# Fitting a minibinder to an anti-sigma factor antagonist

The chemical problem at this site is that greasy and polar groups sit close together. The target, an anti-sigma factor antagonist from Streptomycetaceae, presents leucines and other nonpolar side chains alongside hydroxyls, an asparagine and several arginines. A binder has to cover hydrocarbon without stripping water from polar groups and leaving them unpaired.

Target sequence: MRQAPGAVVLALDGELDHDTAGPLRAALDEEISAGSGRLVVDCSSLRFCDSTGLNVLLRARLAALDAGGSLELAGLRPPVVRMFEITGAHAVFRVHSDLDEALAQPPHER

Starting 78-residue minibinder: SFFSEKFKEELKKLLEAAKKKAEEYAKKGDEILANLYDAFVQIFATGGEKVVEELGLKSIEDVKEYIEKAVEEVKKLQ

Backbone model:
Amino acid sequence: MRQAPGAVVLALDGELDHDTAGPLRAALDEEISAGSGRLVVDCSSLRFCDSTGLNVLLRARLAALDAGGSLELAGLRPPVVRMFEITGAHAVFRVHSDLDEALAQPPHER
Amino acid sequence: SFFSEKFKEELKKLLEAAKKKAEEYAKKGDEILANLYDAFVQIFATGGEKVVEELGLKSIEDVKEYIEKAVEEVKKLQ
């Protein structure tokens, strides 16, 4: 987990599915409960995401919004972006082309 | 906008049916399809009009067809 001005960054690596989603769910829940505000999930090293992984991200996005924060994505790659496109998830997430672009975005004000 | 109160009510009914599909697939042990239906429920319930517009959908039948096509595409991957 990395931190930058105005955002907490969670980097994914490998696969996000039923077997691997638990640690991400726990990390997101912790950051949302701590009131971290803006969360950015860096997906640039994510090679696979099924519908279970997508559900973890969708539920975390809703929880972050309910807590007054946000959850954004960065660096979706073609194999993973296809699942987002098939479901329409790309229409509900704010997705940046890479982490640097996401972090260039001004943080939300307190 | 395209999205009358009748459309919103019909979307709610469609999402209730999708929830039932998710439950049916979960009972069969098909986690991938169960979670796919659940993902659609979350996407359309939280994104609503924005998602429908972004996907270029103009009617409840378009939304239903979109979901069914996505389900069939995922079935091919299994």
């Amino acid at each position: 987990m990395r931190q930058a001005p105005g955002a907490v960054v969670l980097a994914l690596d490998g696969e996000l599915d039923h077997d691997t989603a638990g640690p991400l769910r726990a990390a997101l829940d912790e950051e949302i409960s701590a009131g971290s505000g803006r969360l950015v999930v860096d997906c640039s090293s994510l090679r696979f995401c099924d519908s279970t992984g997508l559900n973890v991200l969708l539920r975390a996005r809703l929880a972050a919004l309910d807590a007054g924060g946000s959850l954004e994505l960065a660096g979706l790659r073609p194999p993973v972006v296809r699942m987002f496109e098939i479901t329409g998830a790309h229409a509900v997430f704010r997705v940046h082309s890479d982490l640097d672009e996401a972090l260039a975005q001004p943080p939300h004000e307190r | 906008s395209f999205f009358s109160e009748k459309f919103k009510e019909e979307l709610k009914k469609l999402l209730e049916a999708a929830k039932k599909k998710a439950e049916e697939y979960a009972k069969k042990g098909d986690e991938i399809l169960a979670n796919l239906y659940d993902a659609f429920v979350q996407i359309f319930a939280t994104g609503g009009e924005k998602v429908v517009e972004e996907l270029g959908l103009k009617s409840i039948e378009d939304v239903k067809e979109y979901i069914e096509k996505a389900v069939e595409e995922v079935k091919k991957l299994q």

All structures and effects on binding here are computed estimates, untested by experiment. Each step makes one or more swaps in the binder and is compared with the reference, the best design so far. Initially, the binder's second helix supplies most of the interface, with help from the third.

## Step 1: E to H at position 31, I to P at 43, T to F at 46, L to M at 55

If we introduce these swaps, the prediction is looser binding, and the reference stays. No reliable complex emerges, so only the old contacts can guide us. Binder I43 lies against target L58, T87, G88 and A89, and binder L55 against target G88, while positions 31 and 46 only graze the surface. Proline is the natural suspect because it disrupts helical hydrogen bonding, but it is not tested alone.

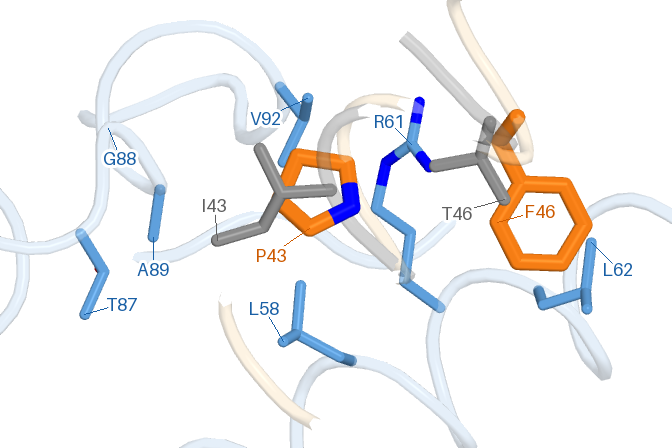
I to P at position 43 and T to F at 46, overlaid on the earlier pose near target L58, L62 and T87, with old side chains gray, new ones orange and target residues blue. The close-ups each come from a single predicted structure, whose polar contacts are dashed; the text follows the consensus of the predictions, so the two can differ.

## Step 2: Q to I at position 42

Due to this swap, the modeled interaction is reinforced. Binder Q42 hydrogen-bonds to target N55 and rests on L58 and R59. Isoleucine gives up that bond, keeps the packing and adds target L62, which binder T46 now also contacts. Covering the leucines is apparently worth more than the amide's hydrogen bond. This becomes the reference.

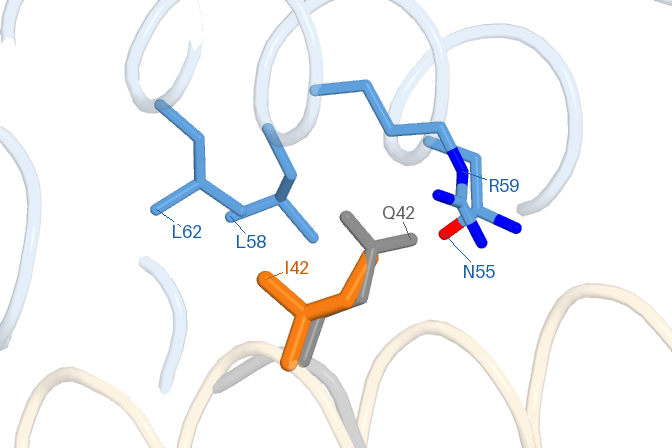
Q to I at position 42, with target N55, L58, R59 and L62.

## Step 3: I to T at position 32, L to H at 36, I to N at 43, V to A at 74

For this variant, predicted affinity is far lower than for the reference, so we drop it. The binder cannot be placed with confidence. In the reference, I32 touches target D50 and bonds to S51 through the backbone, while L36 and V74 make only glancing contact. Binder I43, which now reaches target V92 too, trades hydrocarbon for an amide in a largely nonpolar spot. That is plausibly costly, though the other swaps may contribute.

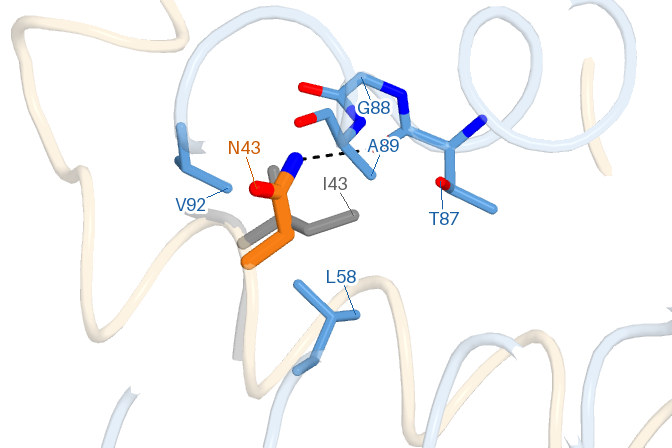
I to N at position 43, with target L58, T87, A89 and V92.

## Step 4: I to E at position 43, G to S at 47, K to E at 50, Y to Q at 66

Honestly, this mutant looks like a step backward in the model, and it is discarded. The binder sits differently. Its E43 forms salt bridges with target R61 and R110 but keeps only V92 from the old packing. Binder E50 pairs with target R94, where K50 sat near the like-charged R110, and binder S47 brushes R110. At position 66, glutamine loses tyrosine's hold on target E85, I86 and T87. The new ion pairs seemingly cannot repay the lost packing.

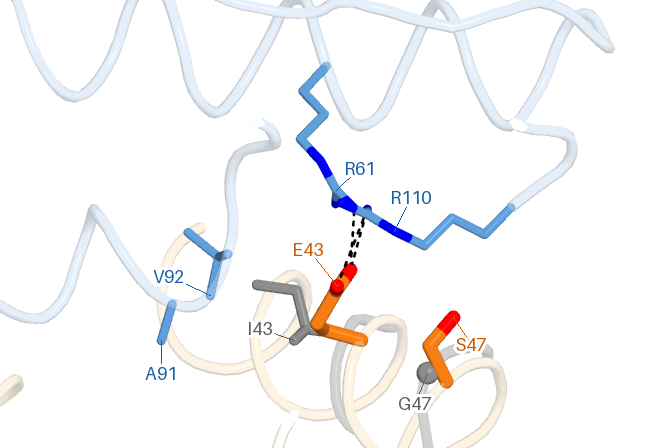
I to E at position 43 and G to S at 47, with the old binder overlaid on the new pose near target R61, V92 and R110.

## Step 5: A to N at position 39, T to V at 46, K to V at 50, V to Y at 51

Following these swaps, the target is expected to be bound worse than by the reference, which we keep. Binder N39 gains packing on target L54, N55 and L58 and hydrogen-bonds to N55 and the S51 backbone, but binder N35 loses its bonds to N55. Binder V46 slips back from target L62, V50 makes no lasting contact, and Y51 shifts from target A91 to V92. With gains and losses so mixed, no single cause stands out.

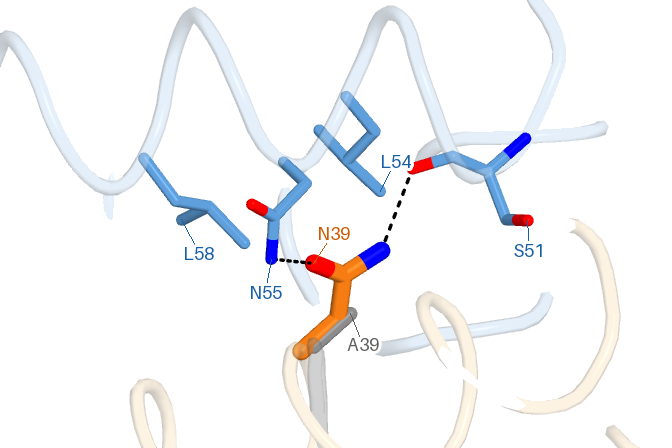
A to N at position 39, with target S51, L54, N55 and L58.

## Step 6: T to W at position 46

Under this swap, computed affinity goes down, so threonine stays. Tryptophan retains the contact with target L62 and extends to L65. The contacts do not explain the decline, although such a large ring may fit awkwardly here.

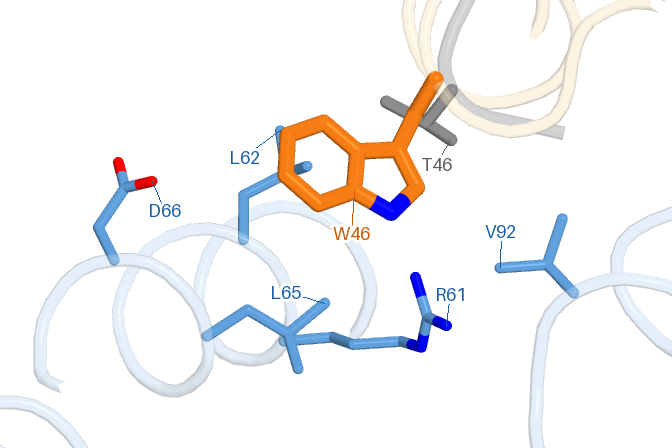
T to W at position 46, with target R61, L62 and L65.

## Step 7: A to D at position 39, Y to F at 66

If we introduce this pair, what we see in the model is tighter binding, and both swaps carry forward. Binder A39 offers target N55 only a backbone hydrogen bond. D39 bonds to both the side chain and backbone of N55 and also lies against L54 and L58. Binder D38 joins in at N55 as binder N35 lets go. Meanwhile, F66 lacks the hydroxyl that bonded to the target E85 backbone, but keeps I86 and T87 and adds G88.

Carboxylates are good acceptors for an asparagine's NH2, which may help. Still, N39 makes similar contacts in step 5, so we cannot separate the aspartate's share from the phenylalanine's.

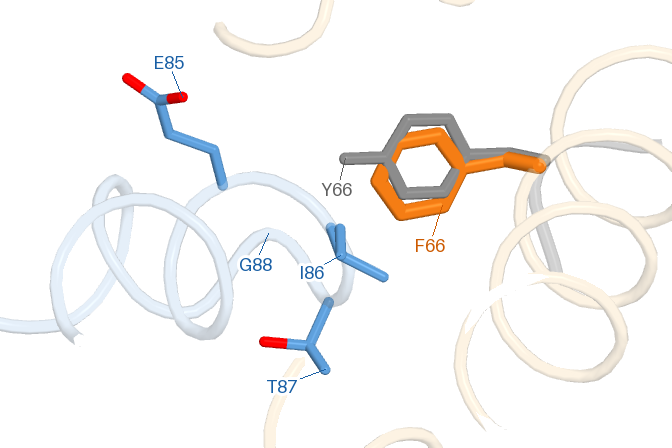
Y to F at position 66, with target E85, I86, T87 and G88.

## Step 8: E to K at position 54

Due to this swap, the sign of the charge flips, yet the predicted interaction is undisturbed. Both side chains lean on target A91, presumably through their methylene groups, which would explain the indifference. The reference keeps glutamate.

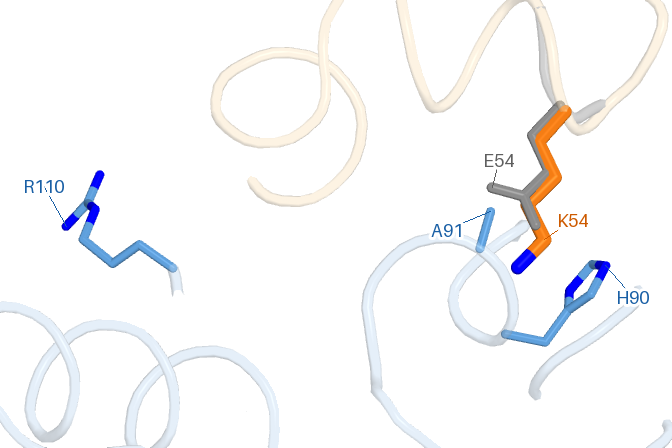
E to K at position 54, with target H90, A91 and R110.

## Step 9: A to L at position 18

This variant's predicted affinity is similar to the reference's, and it is not adopted. Position 18 is in the binder's first helix, and neither residue makes sustained contact with the target.

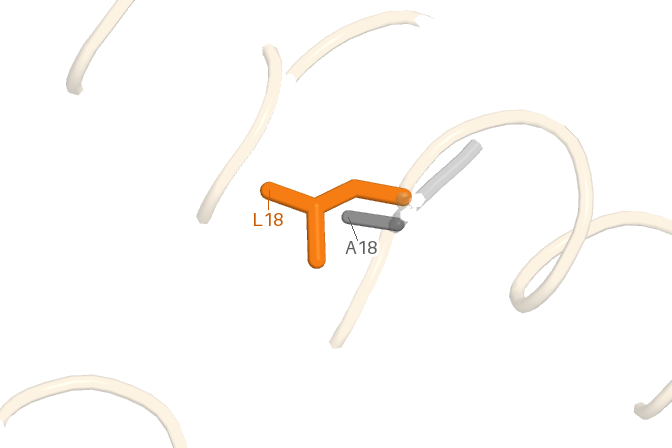
A to L at position 18, with no target residue close enough to draw.

## Step 10: L to Y at position 14, A to L at 18, N to S at 35, G to A at 47

Honestly, this mutant looks like a predicted improvement, and it becomes the reference. Binder Y14 and L18 stay clear of the target. Binder S35 preserves asparagine's packing on target S51 and T52 and its hydrogen bond to T52. Binder A47 reaches target V92, which glycine did not.

Nearby contacts reshuffle: binder K50 replaces V51 and E54 against target A91, binder E54 hydrogen-bonds to target H90, and binder T46 leaves target L62. Alanine's added packing and greater helix preference are an appealing explanation, but it is not tested alone.

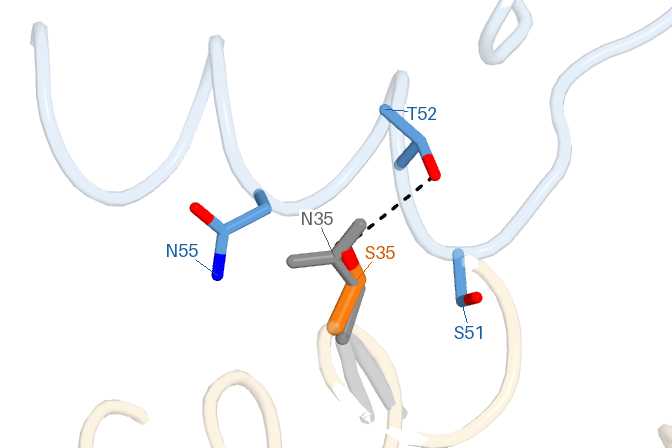
N to S at position 35, with target S51, T52 and N55.

## Step 11: D to N at position 38, I to F at 42

Following these swaps, the target is predicted to be bound far worse, so the reference stands. Binder D38 hydrogen-bonds to target N55 and forms a salt bridge with R59, and neutral N38 keeps neither. Binder F42 still covers target L58 and R59 but exchanges L62 for N55. Further along the helix, contacts with target H18, S51 and T52 are lost, although binder E54 regains target A91. The missing charge, the bulkier ring or both could be responsible.

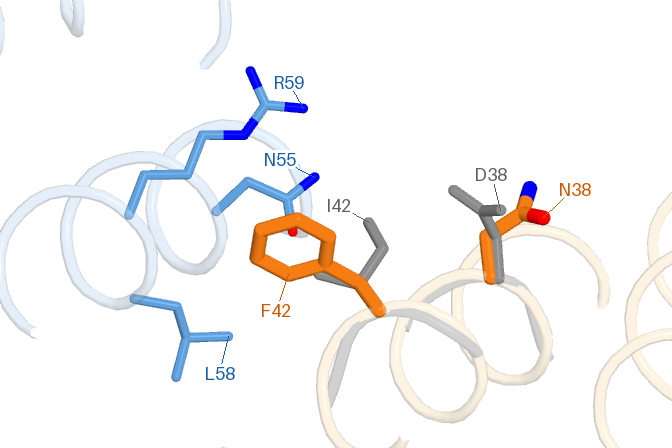
I to F at position 42 and D to N at 38, with the old binder overlaid on the new pose near target N55, L58 and R59.

## Step 12: I to Y at position 43, E to S at 73

Under these swaps, computed affinity goes down sharply, and neither is kept. No dependable pose remains. Tyrosine may be too large for the space I43 fills between target L58, T87 and V92. Serine, meanwhile, is too short and uncharged to reproduce binder E73's salt bridge to target R82, and probably its packing on I86 as well.

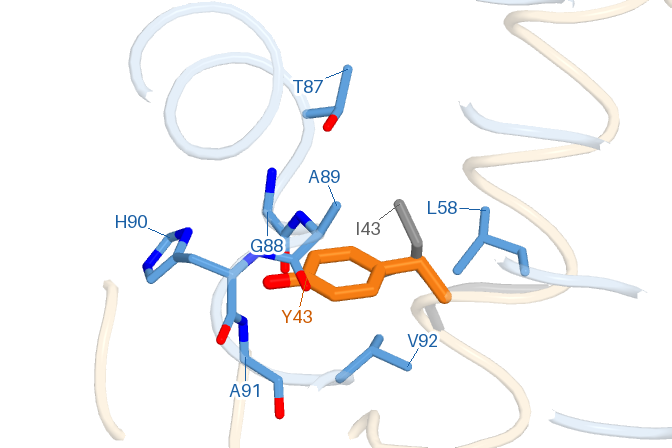
I to Y at position 43, overlaid on the earlier pose near target L58, T87, A89 and V92.

## Step 13: E to V at position 31

If we introduce this swap, the model shows steady binding, and the reference is unchanged. Binder E31 rests on target H18 and hydrogen-bonds to it, whereas valine only skims target T52. That bond seems to be worth little, perhaps because water competes for it at the edge of the site.

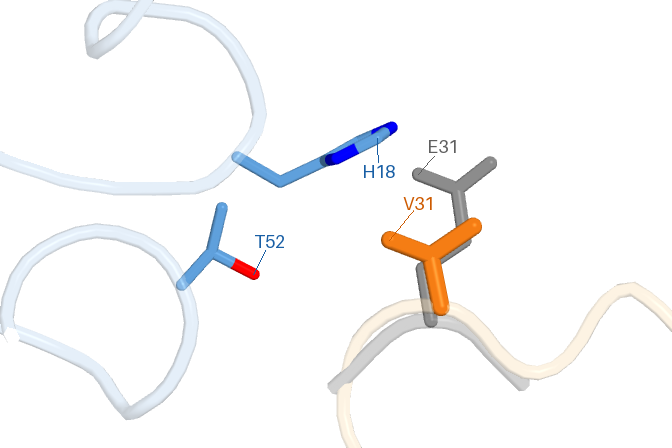
E to V at position 31, with target H18 and T52.

## Step 14: I to V at position 32, S to R at 35, D to E at 38, F to L at 66

Due to these swaps, the predicted interaction is badly undermined, and we discard them. Without a trustworthy complex, the causes are guesses. Arginine may crowd target S51 and T52, where binder S35 fits closely. Glutamate could misplace the carboxylate that D38 presents to target N55 and R59, and leucine removes the ring lying on target T87. Position 32 bonds to target S51 through the backbone, making valine a less obvious suspect.

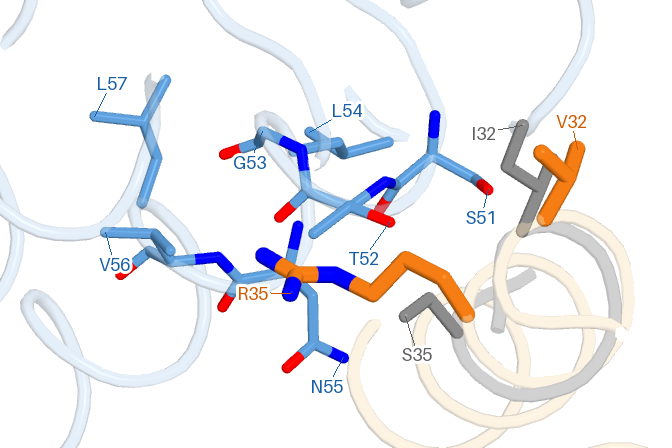
S to R at position 35 and I to V at 32, overlaid on the earlier pose near target S51, T52 and N55.

## Step 15: F to P at position 2, E to V at 31, I to K at 32, L to V at 55

For this variant, predicted affinity is higher than for the reference, which it replaces. Binder V31 sits against target H18 without glutamate's hydrogen bond, and binder K32 preserves the backbone bond to target S51. Binder positions 2 and 55 have no persistent target contact before or after. Since V31 alone makes little difference in step 13, the gain probably involves the other swaps, but the contacts do not reveal how.

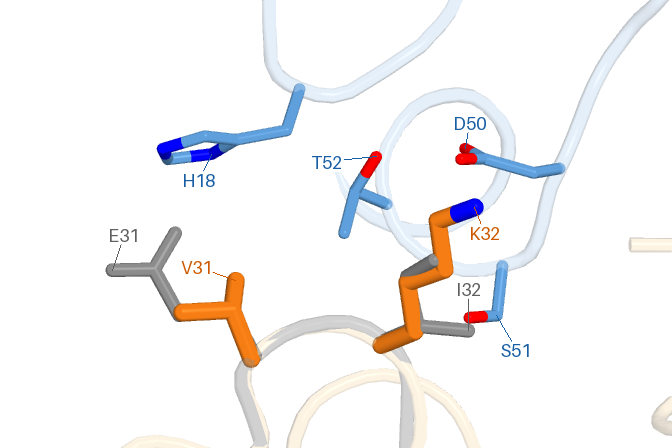
I to K at position 32 and E to V at 31, with target H18, D50, S51 and T52.

## Step 16: D to R at position 39, F to W at 66, A to M at 70, V to F at 74

Honestly, this mutant looks like a large step backward in the model, and it is dropped. No convincing binding geometry survives. Every swap enlarges a residue already touching the target: binder D39 at target L54, N55 and L58, and binder F66, A70 and V74 at target T87, I86 and M83, respectively. Overcrowding is plausible, and arginine also removes the carboxylate facing target N55.

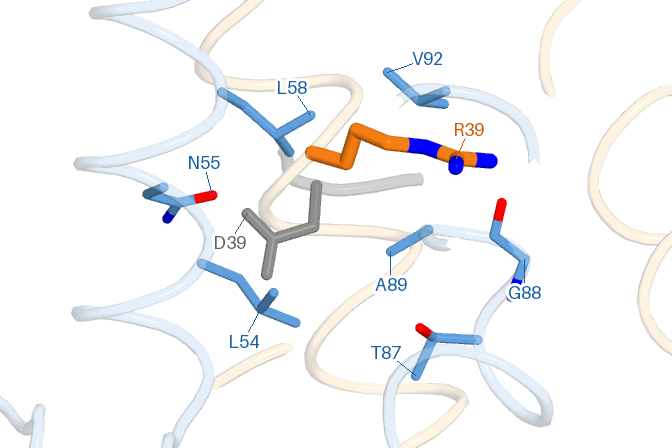
D to R at position 39, overlaid on the earlier pose near target L54, N55 and L58.

## The resulting design

The best design overall comes from step 15 and carries the swaps of steps 2, 7, 10 and 15. It is predicted to bind far better than the starting design, with a confidently modeled interface.

Final sequence: SPFSEKFKEELKKYLEALKKKAEEYAKKGDVKLASLYDDFVIIFATAGEKVVEEVGLKSIEDVKEFIEKAVEEVKKLQ

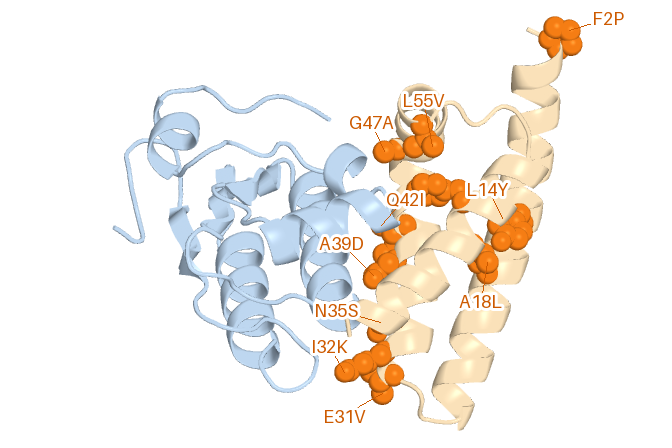
The whole final complex, with the target pale blue, the binder pale orange and side chains that differ from the start as orange spheres.

## What this target wants

The predictions favor medium-sized aliphatic side chains at the center of the binder's second helix. I42 covers target L58 and L62 and is the only swap that improves the prediction on its own. I43 spans target L58, T87 through A89 and V92. Every variant replacing it fares worse, though each carries other swaps too.

Beside that patch, the favored designs place short carboxylates: binder D38 and D39 at target N55, with D38 also pairing with target R59. They keep small residues at positions 35 and 47, facing target S51 and T52, and A91 and V92, respectively. On the third helix, F66, A70, E73 and V74 cover target M83, I86 and T87. These preferences come from grouped swaps and are less certain. Positions 18, 31 and 54 tolerate the single swaps tried.

The models argue against tryptophan at position 46 and, more tentatively, against proline, polar or aromatic residues at 43, losing the charge at 38, and extra bulk at 35, 39, 42 or the third-helix contacts. They give no reason to sacrifice the central nonpolar packing for additional salt bridges.